Designing a minibinder against a Halobacteriovoraceae peptidase domain

The binder covers a largely hydrophobic helix near the C-terminus of its target, a peptidase S24/S26A/S26B/S26C domain-containing protein from a Halobacteriovoraceae bacterium. All structures and effects here are computed predictions, and real binding may differ.

Target sequence: MKITKEEFNKIKSNFKKPRQVKILTGSMDPFIKAGDRVTIRPFNSEDLKEFDTIVFWQDDKLICHFLYKKEVRSDSLVYHTKGLNSKELDSPVNEEQILGVVTAPTLPSWKKFLMRFIF

Starting binder, 94 residues: GEEEEEESESESVARLLASLANGNDDELIIFLGRISESTLAKFVSDVIEDFGKSNEMDPDDRAELKEFLKKILKRKDLSDKKRELLIRLLDALQ

Predicted structure:
Amino acid sequence: MKITKEEFNKIKSNFKKPRQVKILTGSMDPFIKAGDRVTIRPFNSEDLKEFDTIVFWQDDKLICHFLYKKEVRSDSLVYHTKGLNSKELDSPVNEEQILGVVTAPTLPSWKKFLMRFIF
Amino acid sequence: GEEEEEESESESVARLLASLANGNDDELIIFLGRISESTLAKFVSDVIEDFGKSNEMDPDDRAELKEFLKKILKRKDLSDKKRELLIRLLDALQ
Repeated sequence: MKITKEEFNKIKSNFKKPRQVKILTGSMDPFIKAGDRVTIRPFNSEDLKEFDTIVFWQDDKLICHFLYKKEVRSDSLVYHTKGLNSKELDSPVNEEQILGVVTAPTLPSWKKFLMRFIF
Repeated sequence: GEEEEEESESESVARLLASLANGNDDELIIFLGRISESTLAKFVSDVIEDFGKSNEMDPDDRAELKEFLKKILKRKDLSDKKRELLIRLLDALQ
């Protein structure tokens, strides 16, 4: 399931409406199990909050992980992400790498708030 | 065979909170019973400290958390210390 940067850019530029995708890994289990279908929407960076779940391109693949933190760097945003079952943060994510935001399933806001104190 | 490695306590608390909102709260209750008193104490302390600064939790979310804590506190198999910690968190939400 290798996706080049050019292929990703084309996918992203054509992604205008919410759609369902199938998740193939268990990095977000039990929140999102391997084989689950999730709904993603195109994103606006102003809409992203800590512990939203995002889909992004990295290392020639699409990854579905939590947004852990947003960092202002010079005059752009850098996004730090983490799988639920990962011990380390992912490599930093630029806005251009983000495909969309998972809108179903979602954690209730009180759980997202409390997640801040676990990581 | 090799020794089985236990899940870290941070991983246990993460799984506790990552359960679906309308899902099986019994799993959350079981995981809460398995984490150590010291891990729970740190978690509760950090949350309460944040509330003391400027709480921006949505009132509906606050109410849902209160109801969850009340459900957990009805259990008789909590250690006295864990019960005290959860009561302290519940009181901070008032």

The target helix runs from Ser109 to Ile118. Mutations are always in the binder, and each variant is built on and compared with the baseline, the best design so far.

1. Binder Met57, in a loop, packs on target Trp110 and Phe113, and Phe68 in helix 4 also lies against Trp110. With p.Met57Ile and p.Phe68Asp, what happens to predicted binding? Result: it decreases, and no reliable pose emerges. Replacing an aromatic partner of the tryptophan with a charge is plausibly costly, although the two mutations are not separated.

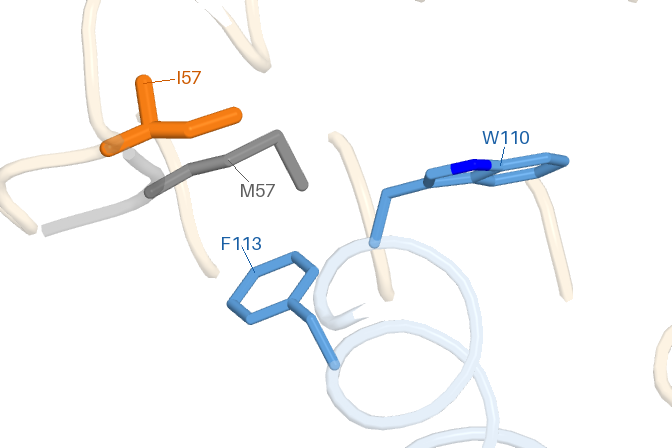
The p.Met57Ile site near target Trp110 and Phe113, overlaid on the baseline pose, with the old side chain gray, the new one orange and target residues blue. Dashes in these pictures mark polar contacts in a single prediction; the discussion ignores those that don't recur across predictions.

2. In helix 4, binder Asp61 rests on target Ser109 and Trp110, while Glu64 touches and hydrogen-bonds to Trp110. Do p.Asp61Phe and p.Glu64Leu improve the modelled fit? Result: no, predicted binding worsens greatly. The binder cannot be placed with confidence. A large ring at 61 may crowd the start of the target helix.

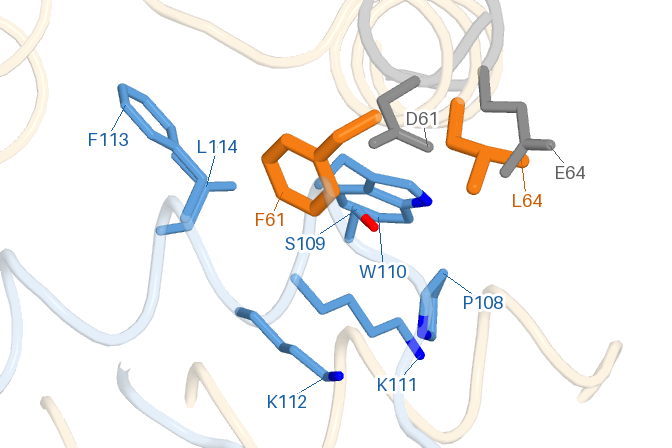
The p.Asp61Phe and p.Glu64Leu sites near target Ser109, Trp110 and Phe113, overlaid on the baseline pose.

3. Binder Ala21 in helix 1 grazes target Lys111, and Asp61 sits against target Ser109 and Trp110. What verdict do p.Ala21Lys and p.Asp61Tyr earn? Result: unfavourable; predicted binding goes down. The pose is again uncertain. Both another ring at 61 and a positive charge beside Lys111 are possible causes.

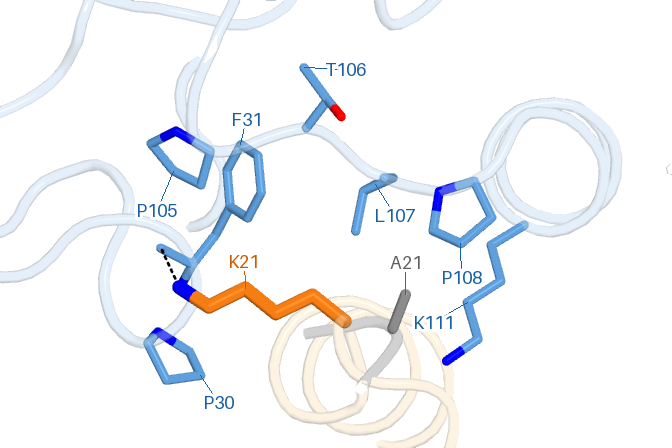
The p.Ala21Lys site near target Pro30, Phe31 and Lys111.

4. Binder Leu65 in helix 4 contacts target Trp110 and Leu114, while Ala21 only brushes target Lys111. How do p.Ala21Glu and p.Leu65Gly affect the bound state? Result: it is predicted to be destabilised, with no dependable pose. Glycine removes a hydrophobic side chain and tends to weaken helices, which could outweigh any attraction between glutamate and Lys111.

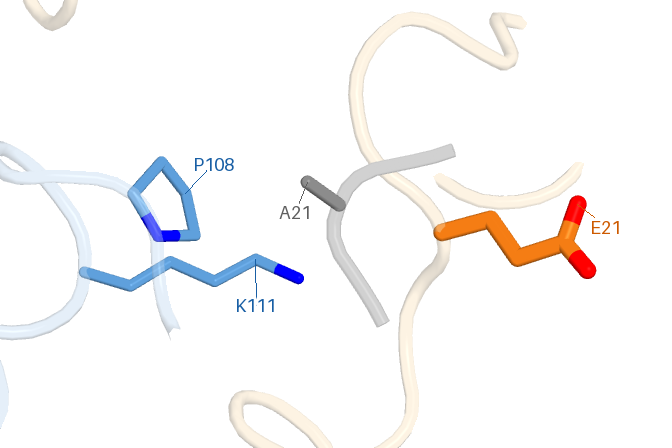
The p.Ala21Glu site near target Pro108 and Lys111.

5. Binder Leu20 in helix 1 makes a backbone hydrogen bond to target Lys111, and Asp61 touches target Ser109 and Trp110. Briefly, what do p.Leu20Tyr and p.Asp61Phe do to binding? Result: they severely impair it in the prediction, leaving the pose unresolved. Every variant with a ring at 61 has fared poorly, suggesting limited room, though each carries a second mutation.

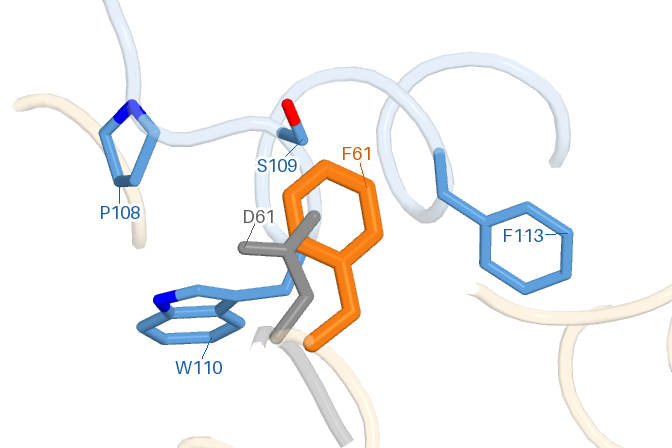
The p.Asp61Phe site near target Ser109 and Trp110, overlaid on the baseline pose.

6. Binder Val13 in helix 1 meets target Ile118, and Met57 spans target Trp110 and Phe113. Are p.Val13Leu and p.Met57Ile expected to increase affinity? Result: yes, a large increase is expected, and this becomes the baseline. Leu13 keeps Ile118, while Ile57 touches only Phe113. Binder Leu17 now packs on target Lys111, binder Asp25 forms a salt bridge with it, and Asp61 bonds to the Trp110 backbone. The pair may seat the binder better overall. Since Ile57 is tolerated here, Asp68 looks the likelier problem in variant 1.

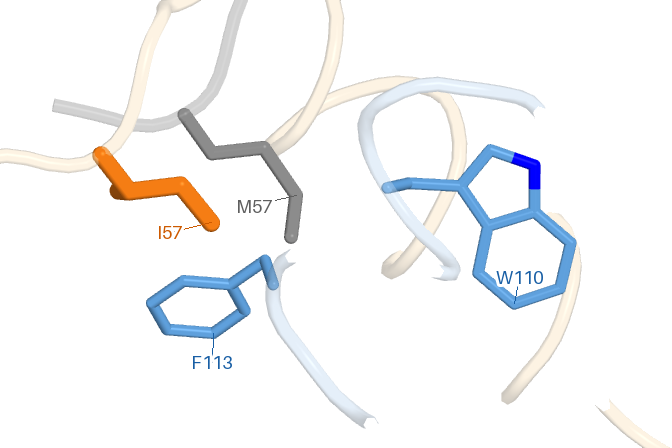
The p.Met57Ile site beside target Trp110 and Phe113.

7. Binder Ala18 in helix 1 touches target Phe31 and Leu84, and Asp61 hydrogen-bonds to target Ser109 and the Trp110 backbone. With p.Ala18Ile and p.Asp61Ala, what happens to predicted binding? Result: it decreases. Ile18 trades Phe31 for target Pro30, and Ala61 keeps its packing without the hydrogen bonds. The salt bridge from binder Asp50 to target Arg116 also disappears. Extra bulk at 18 or the lost polar contacts could be responsible in this setting.

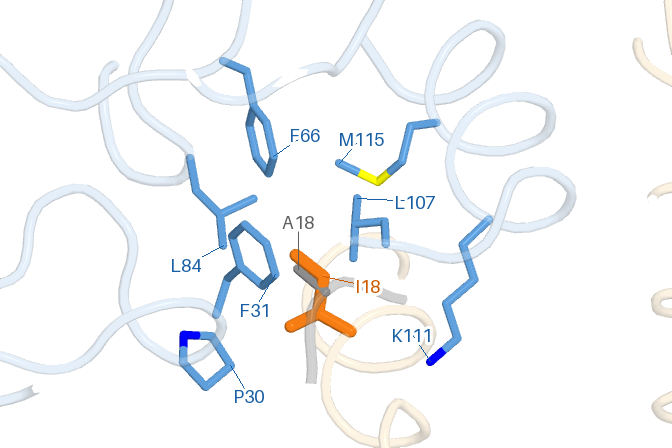
The p.Ala18Ile site near target Pro30, Phe31 and Leu84.

8. Binder Phe43 in helix 3 covers target Leu114, Phe117 and Ile118, while binder Leu85 in helix 5 has no lasting target contact. Do p.Phe43Val and p.Leu85Asp improve the modelled fit? Result: no, predicted binding worsens sharply. Val43 loses Leu114, the pose shifts, and binder Arg15 loses its hydrogen bonds to target Asp29 and Asn85. Asp85 also stays off the target, but its charge might disturb the binder's own fold.

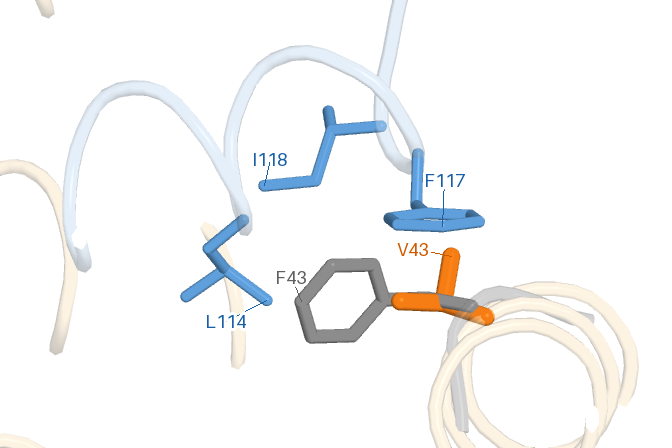
The p.Phe43Val site near target Leu114, Phe117 and Ile118, with the old binder overlaid on the new pose.

9. Binder Val47 in helix 3 rests on target Phe117, and Ala18 on target Phe31 and Leu84. What verdict do p.Ala18Lys and p.Val47Met earn? Result: strongly unfavourable; predicted binding falls far. Lys18 hydrogen-bonds to target Asn85, Met47 moves to target Trp110 and Phe113, and binder Leu13 leaves target Ile118 as the pose changes. The longer side chain at 47 may push the binder out of register.

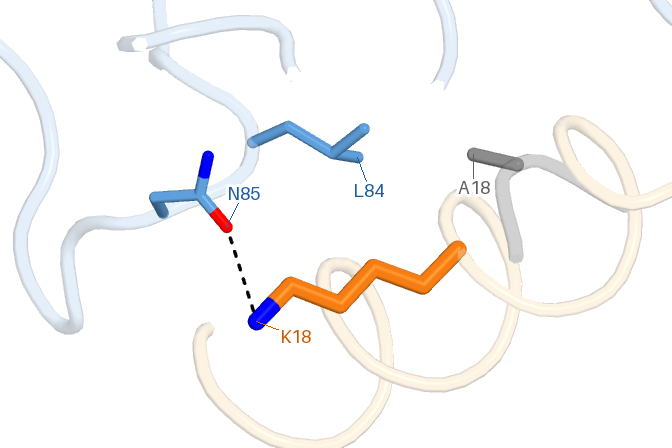
The p.Ala18Lys site near target Leu84 and Asn85, with the old binder overlaid on the new pose.

10. In this baseline, binder Leu20 lies on target Phe31 and Pro105, Asn22 has no regular contact, and Val47 touches target Phe117. How do p.Leu20Val, p.Asn22Met and p.Val47Met affect the bound state? Result: it is predicted to be greatly destabilised. The binder moves, bringing Val20 to target Lys111, Met22 to Pro30 and Met47 to Phe113. Binder Leu13 again leaves target Ile118, which casts suspicion on Met47, the mutation shared with variant 9.

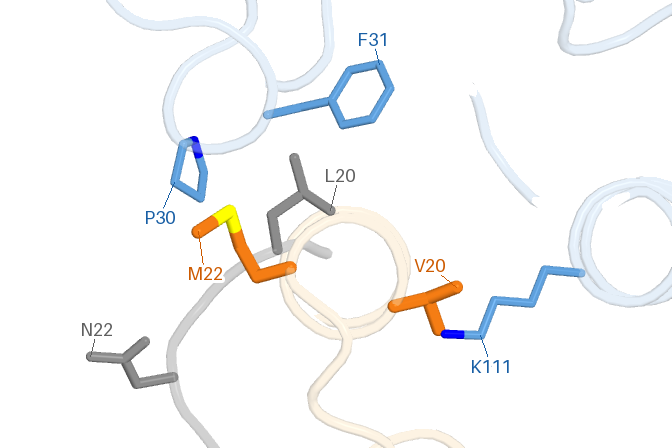
The p.Leu20Val and p.Asn22Met sites near target Pro30, Phe31 and Lys111, with the old binder overlaid on the new pose.

11. Binder Glu11 forms a salt bridge with target Lys87, Leu17 packs on target Lys111, Leu114, Met115 and Ile118, and Ala18 touches target Phe31 and Leu84. Briefly, what do p.Glu11Ala, p.Leu17Asn and p.Ala18Ile do to binding? Result: they impair it in the prediction. The salt bridge is gone, and in a shifted pose Asn17 faces target Met115, Ile118 and Phe119. A short polar side chain probably suits that greasy patch poorly, though Ile18, as in variant 7, may contribute.

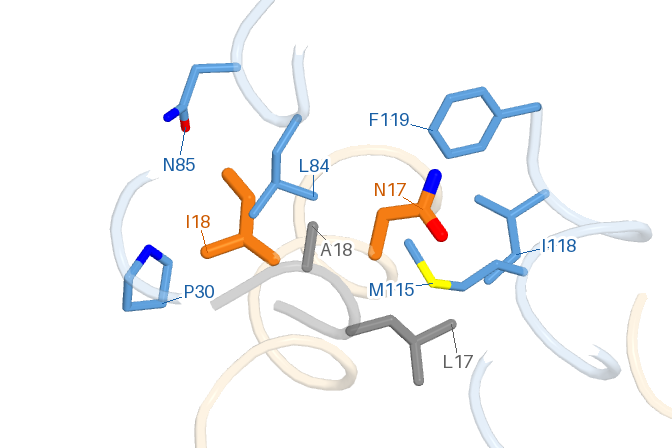
The p.Leu17Asn and p.Ala18Ile sites near target Pro30, Leu84, Met115 and Ile118, with the old binder overlaid on the new pose.

12. Binder Ser19 in helix 1 just reaches target Pro30 and Lys111, and Glu64 lies against target Trp110. Are p.Ser19Tyr and p.Glu64Met expected to increase affinity? Result: yes, an increase is expected, and both enter the baseline. Met64 stays on Trp110, while Tyr19 makes no stable contact. The pose adjusts so that binder Leu16 reaches target Ile118, Leu17 reaches Leu84 and Leu20 reaches Lys111, although Arg15 gives up its hydrogen bonds. This repacking of helix 1 may explain the gain.

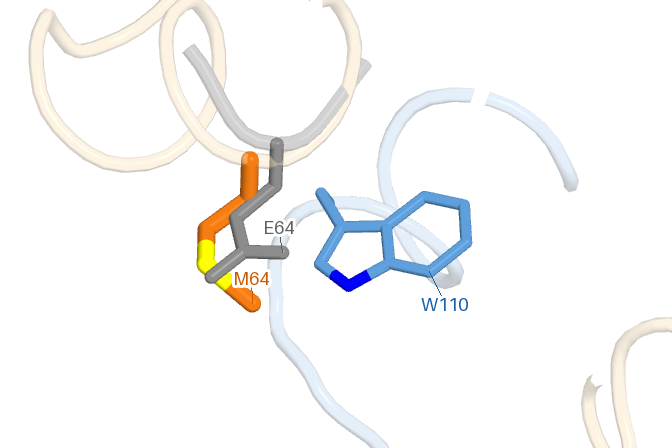
The p.Glu64Met site beside target Trp110.

13. Binder Leu17 now contacts target Leu84, Met115, Ile118 and Phe119, and Ala18 contacts target Pro30. With p.Leu17Arg and p.Ala18Lys, what happens to predicted binding? Result: it stays about the same, and the baseline is retained. Arg17 packs on Ile118 and Phe119 and hydrogen-bonds to the Ile118 backbone, while Lys18 keeps Pro30. The new bond may offset the lost packing.

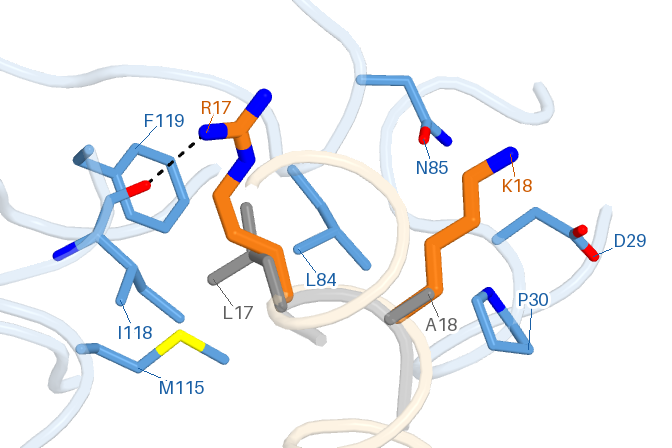
The p.Leu17Arg and p.Ala18Lys sites near target Pro30, Ile118 and Phe119.

14. Binder Leu16 packs on target Ile118, and Asp61 hydrogen-bonds to target Ser109 and the Trp110 backbone. Do p.Leu16Tyr and p.Asp61Asn improve the modelled fit? Result: no, predicted binding is much worse. Asn61 keeps the backbone bond but loses the one to Ser109. Tyr16 finds no steady partner, the pose moves, and binder Leu20 leaves target Lys111 and Leu114. Tyrosine may be too bulky for the place leucine filled.

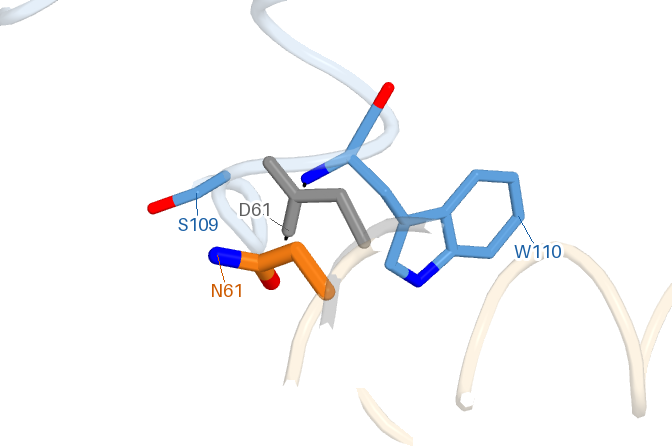
The p.Asp61Asn site beside target Ser109 and Trp110.

15. Binder Leu17 touches target Leu84, Met115, Ile118 and Phe119; Phe43 covers Leu114, Phe117 and Ile118; and Asp61 bonds to Ser109 and Trp110. What verdict do p.Leu17Arg, p.Phe43Val and p.Asp61Ala earn? Result: favourable; predicted binding goes up, and all three join the baseline. Arg17 gives up Leu84 but bonds to the Ile118 backbone, Val43 touches only Ile118, and Ala61 packs without hydrogen bonds. Binder Leu20 gains a backbone bond to target Lys111, and Ala21 reaches target Phe31. The smaller side chains may let helix 1 settle more closely. Each mutation has appeared in a variant that brought no gain, so context evidently matters.

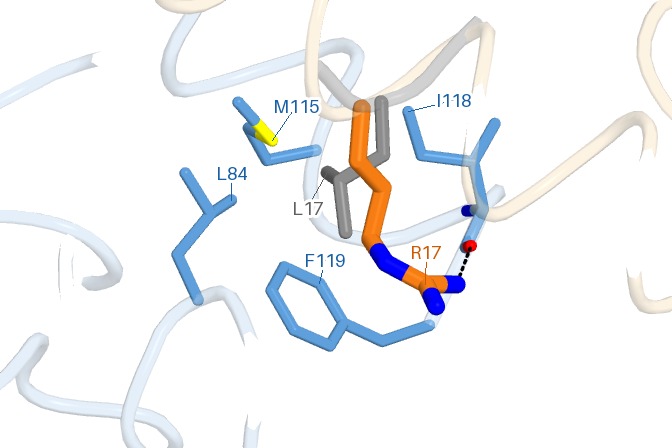
The p.Leu17Arg site near target Met115, Ile118 and Phe119.

16. Binder Arg17 packs on target Met115, Ile118 and Phe119 and bonds to the Ile118 backbone, while loop residue Asp58 skims target Ser109. How do p.Arg17Tyr and p.Asp58Asn affect the bound state? Result: it is predicted to be heavily destabilised, with no trustworthy pose. A rigid ring may fit less readily than leucine or arginine, though Asn58 cannot be excluded as a cause.

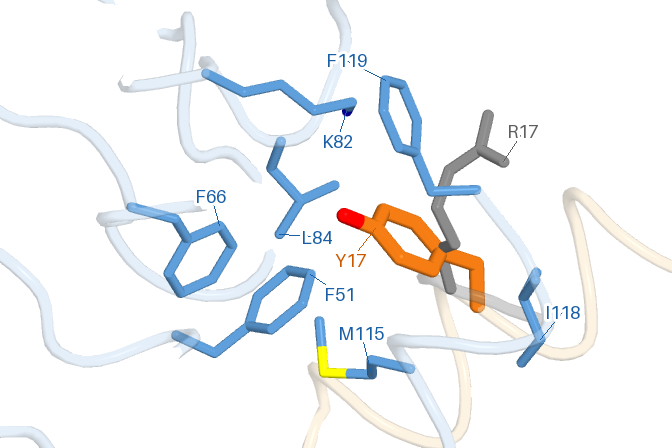
The p.Arg17Tyr site near target Leu84, Met115, Ile118 and Phe119.

17. Binder Ser38 in helix 3 has no consistent target contact, and Met64 lies on target Trp110. Briefly, what do p.Ser38Arg and p.Met64Glu do to binding? Result: little or no effect is predicted, so the baseline stands. Arg38 remains without a partner. Glu64 packs on Trp110 and bonds to the backbone of target Ser109 and Trp110, suggesting that either long side chain serves here.

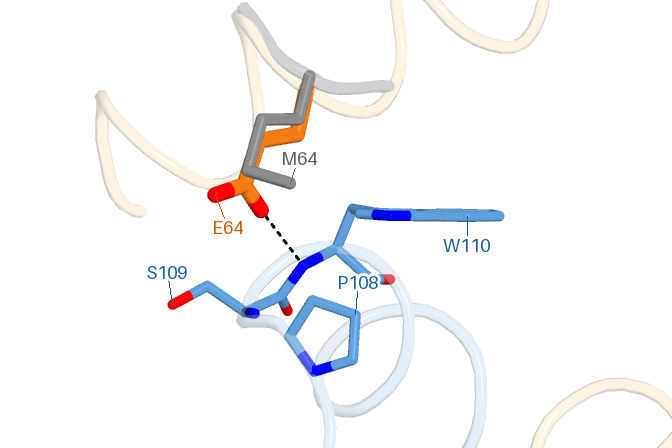
The p.Met64Glu site near target Ser109 and Trp110.

18. Binder Leu20 packs on target Lys111, Leu114, Met115 and Ile118, with a backbone bond to Lys111, whereas Leu93 in helix 5 has no persistent contact. Are p.Leu20Val and p.Leu93Ala expected to increase affinity? Result: yes, an increase is expected, and both are carried forward. Val20 keeps all those interactions, and Ala93 stays clear of the target. Binder Arg17 and Leu65 actually lose some packing, so the contacts do not explain the gain.

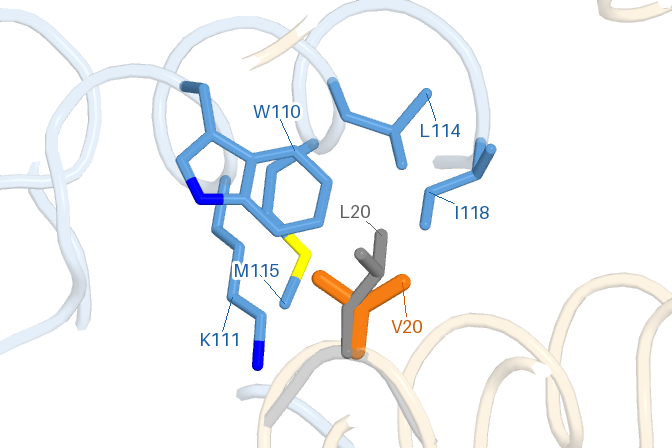
The p.Leu20Val site near target Lys111, Leu114, Met115 and Ile118.

19. Binder Asp46 in helix 3 lightly touches target Phe117, and Ile57 packs on target Phe113. With p.Asp46Thr and p.Ile57Phe, what happens to predicted binding? Result: it decreases. Thr46 packs on Phe117, Phe57 stays on Phe113, and binder Arg17 regains target Met115. These contacts give no clear reason for the decline.

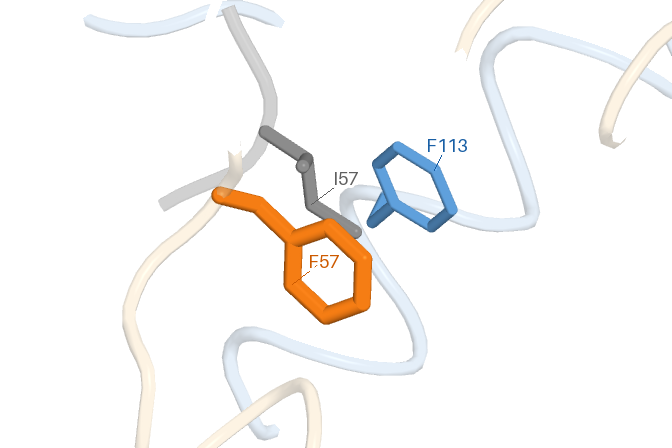
The p.Ile57Phe site beside target Phe113.

Variant 18 is the best design overall, with a confidently modelled interface and far better predicted binding than the start. It carries p.Val13Leu, p.Leu17Arg, p.Ser19Tyr, p.Leu20Val, p.Phe43Val, p.Met57Ile, p.Asp61Ala, p.Glu64Met and p.Leu93Ala.

Final binder: GEEEEEESESESLARLRAYVANGNDDELIIFLGRISESTLAKVVSDVIEDFGKSNEIDPDARAMLKEFLKKILKRKDLSDKKRELLIRLLDAAQ

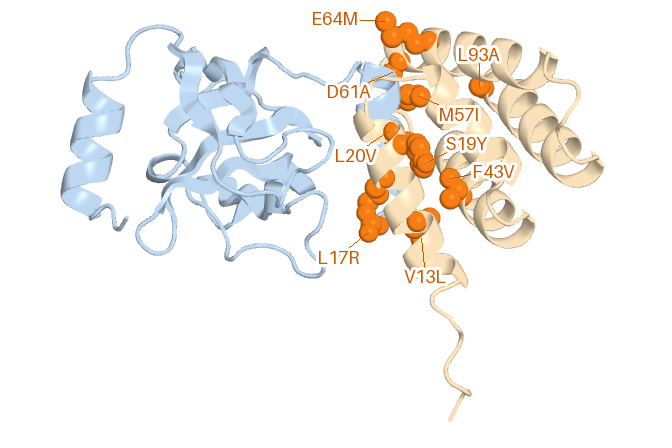
The final complex, with the target pale blue, the binder pale orange and side chains that differ from the start as orange spheres.

For this target, the predictions favour hydrophobic cover along the C-terminal helix. Binder Leu13, Leu16, Val20 and Val43 supply aliphatic side chains around target Ile118. Binder Val47, Phe51 and Ile57 cover target Phe113, with Val47 also on Phe117. Target Trp110 is best served by a small residue at binder position 61, methionine or glutamate at 64, and hydrophobic Leu65 and Phe68. Alanines at binder positions 18 and 21 fit against target Pro30, Phe31 and Leu84.

Polar contacts line the edges: binder Arg17 bonds to the target Ile118 backbone, Asp25 pairs with target Lys111, and Asp50 with target Arg116.

The predictions disfavour variants with aromatic rings at binder positions 16, 17, 20, 57 or 61, methionine at 47, isoleucine at 18, glycine at 65, or aspartate at 68 or 85. Because every variant combines mutations, these are warnings drawn from combinations, and no single substitution is established as the cause.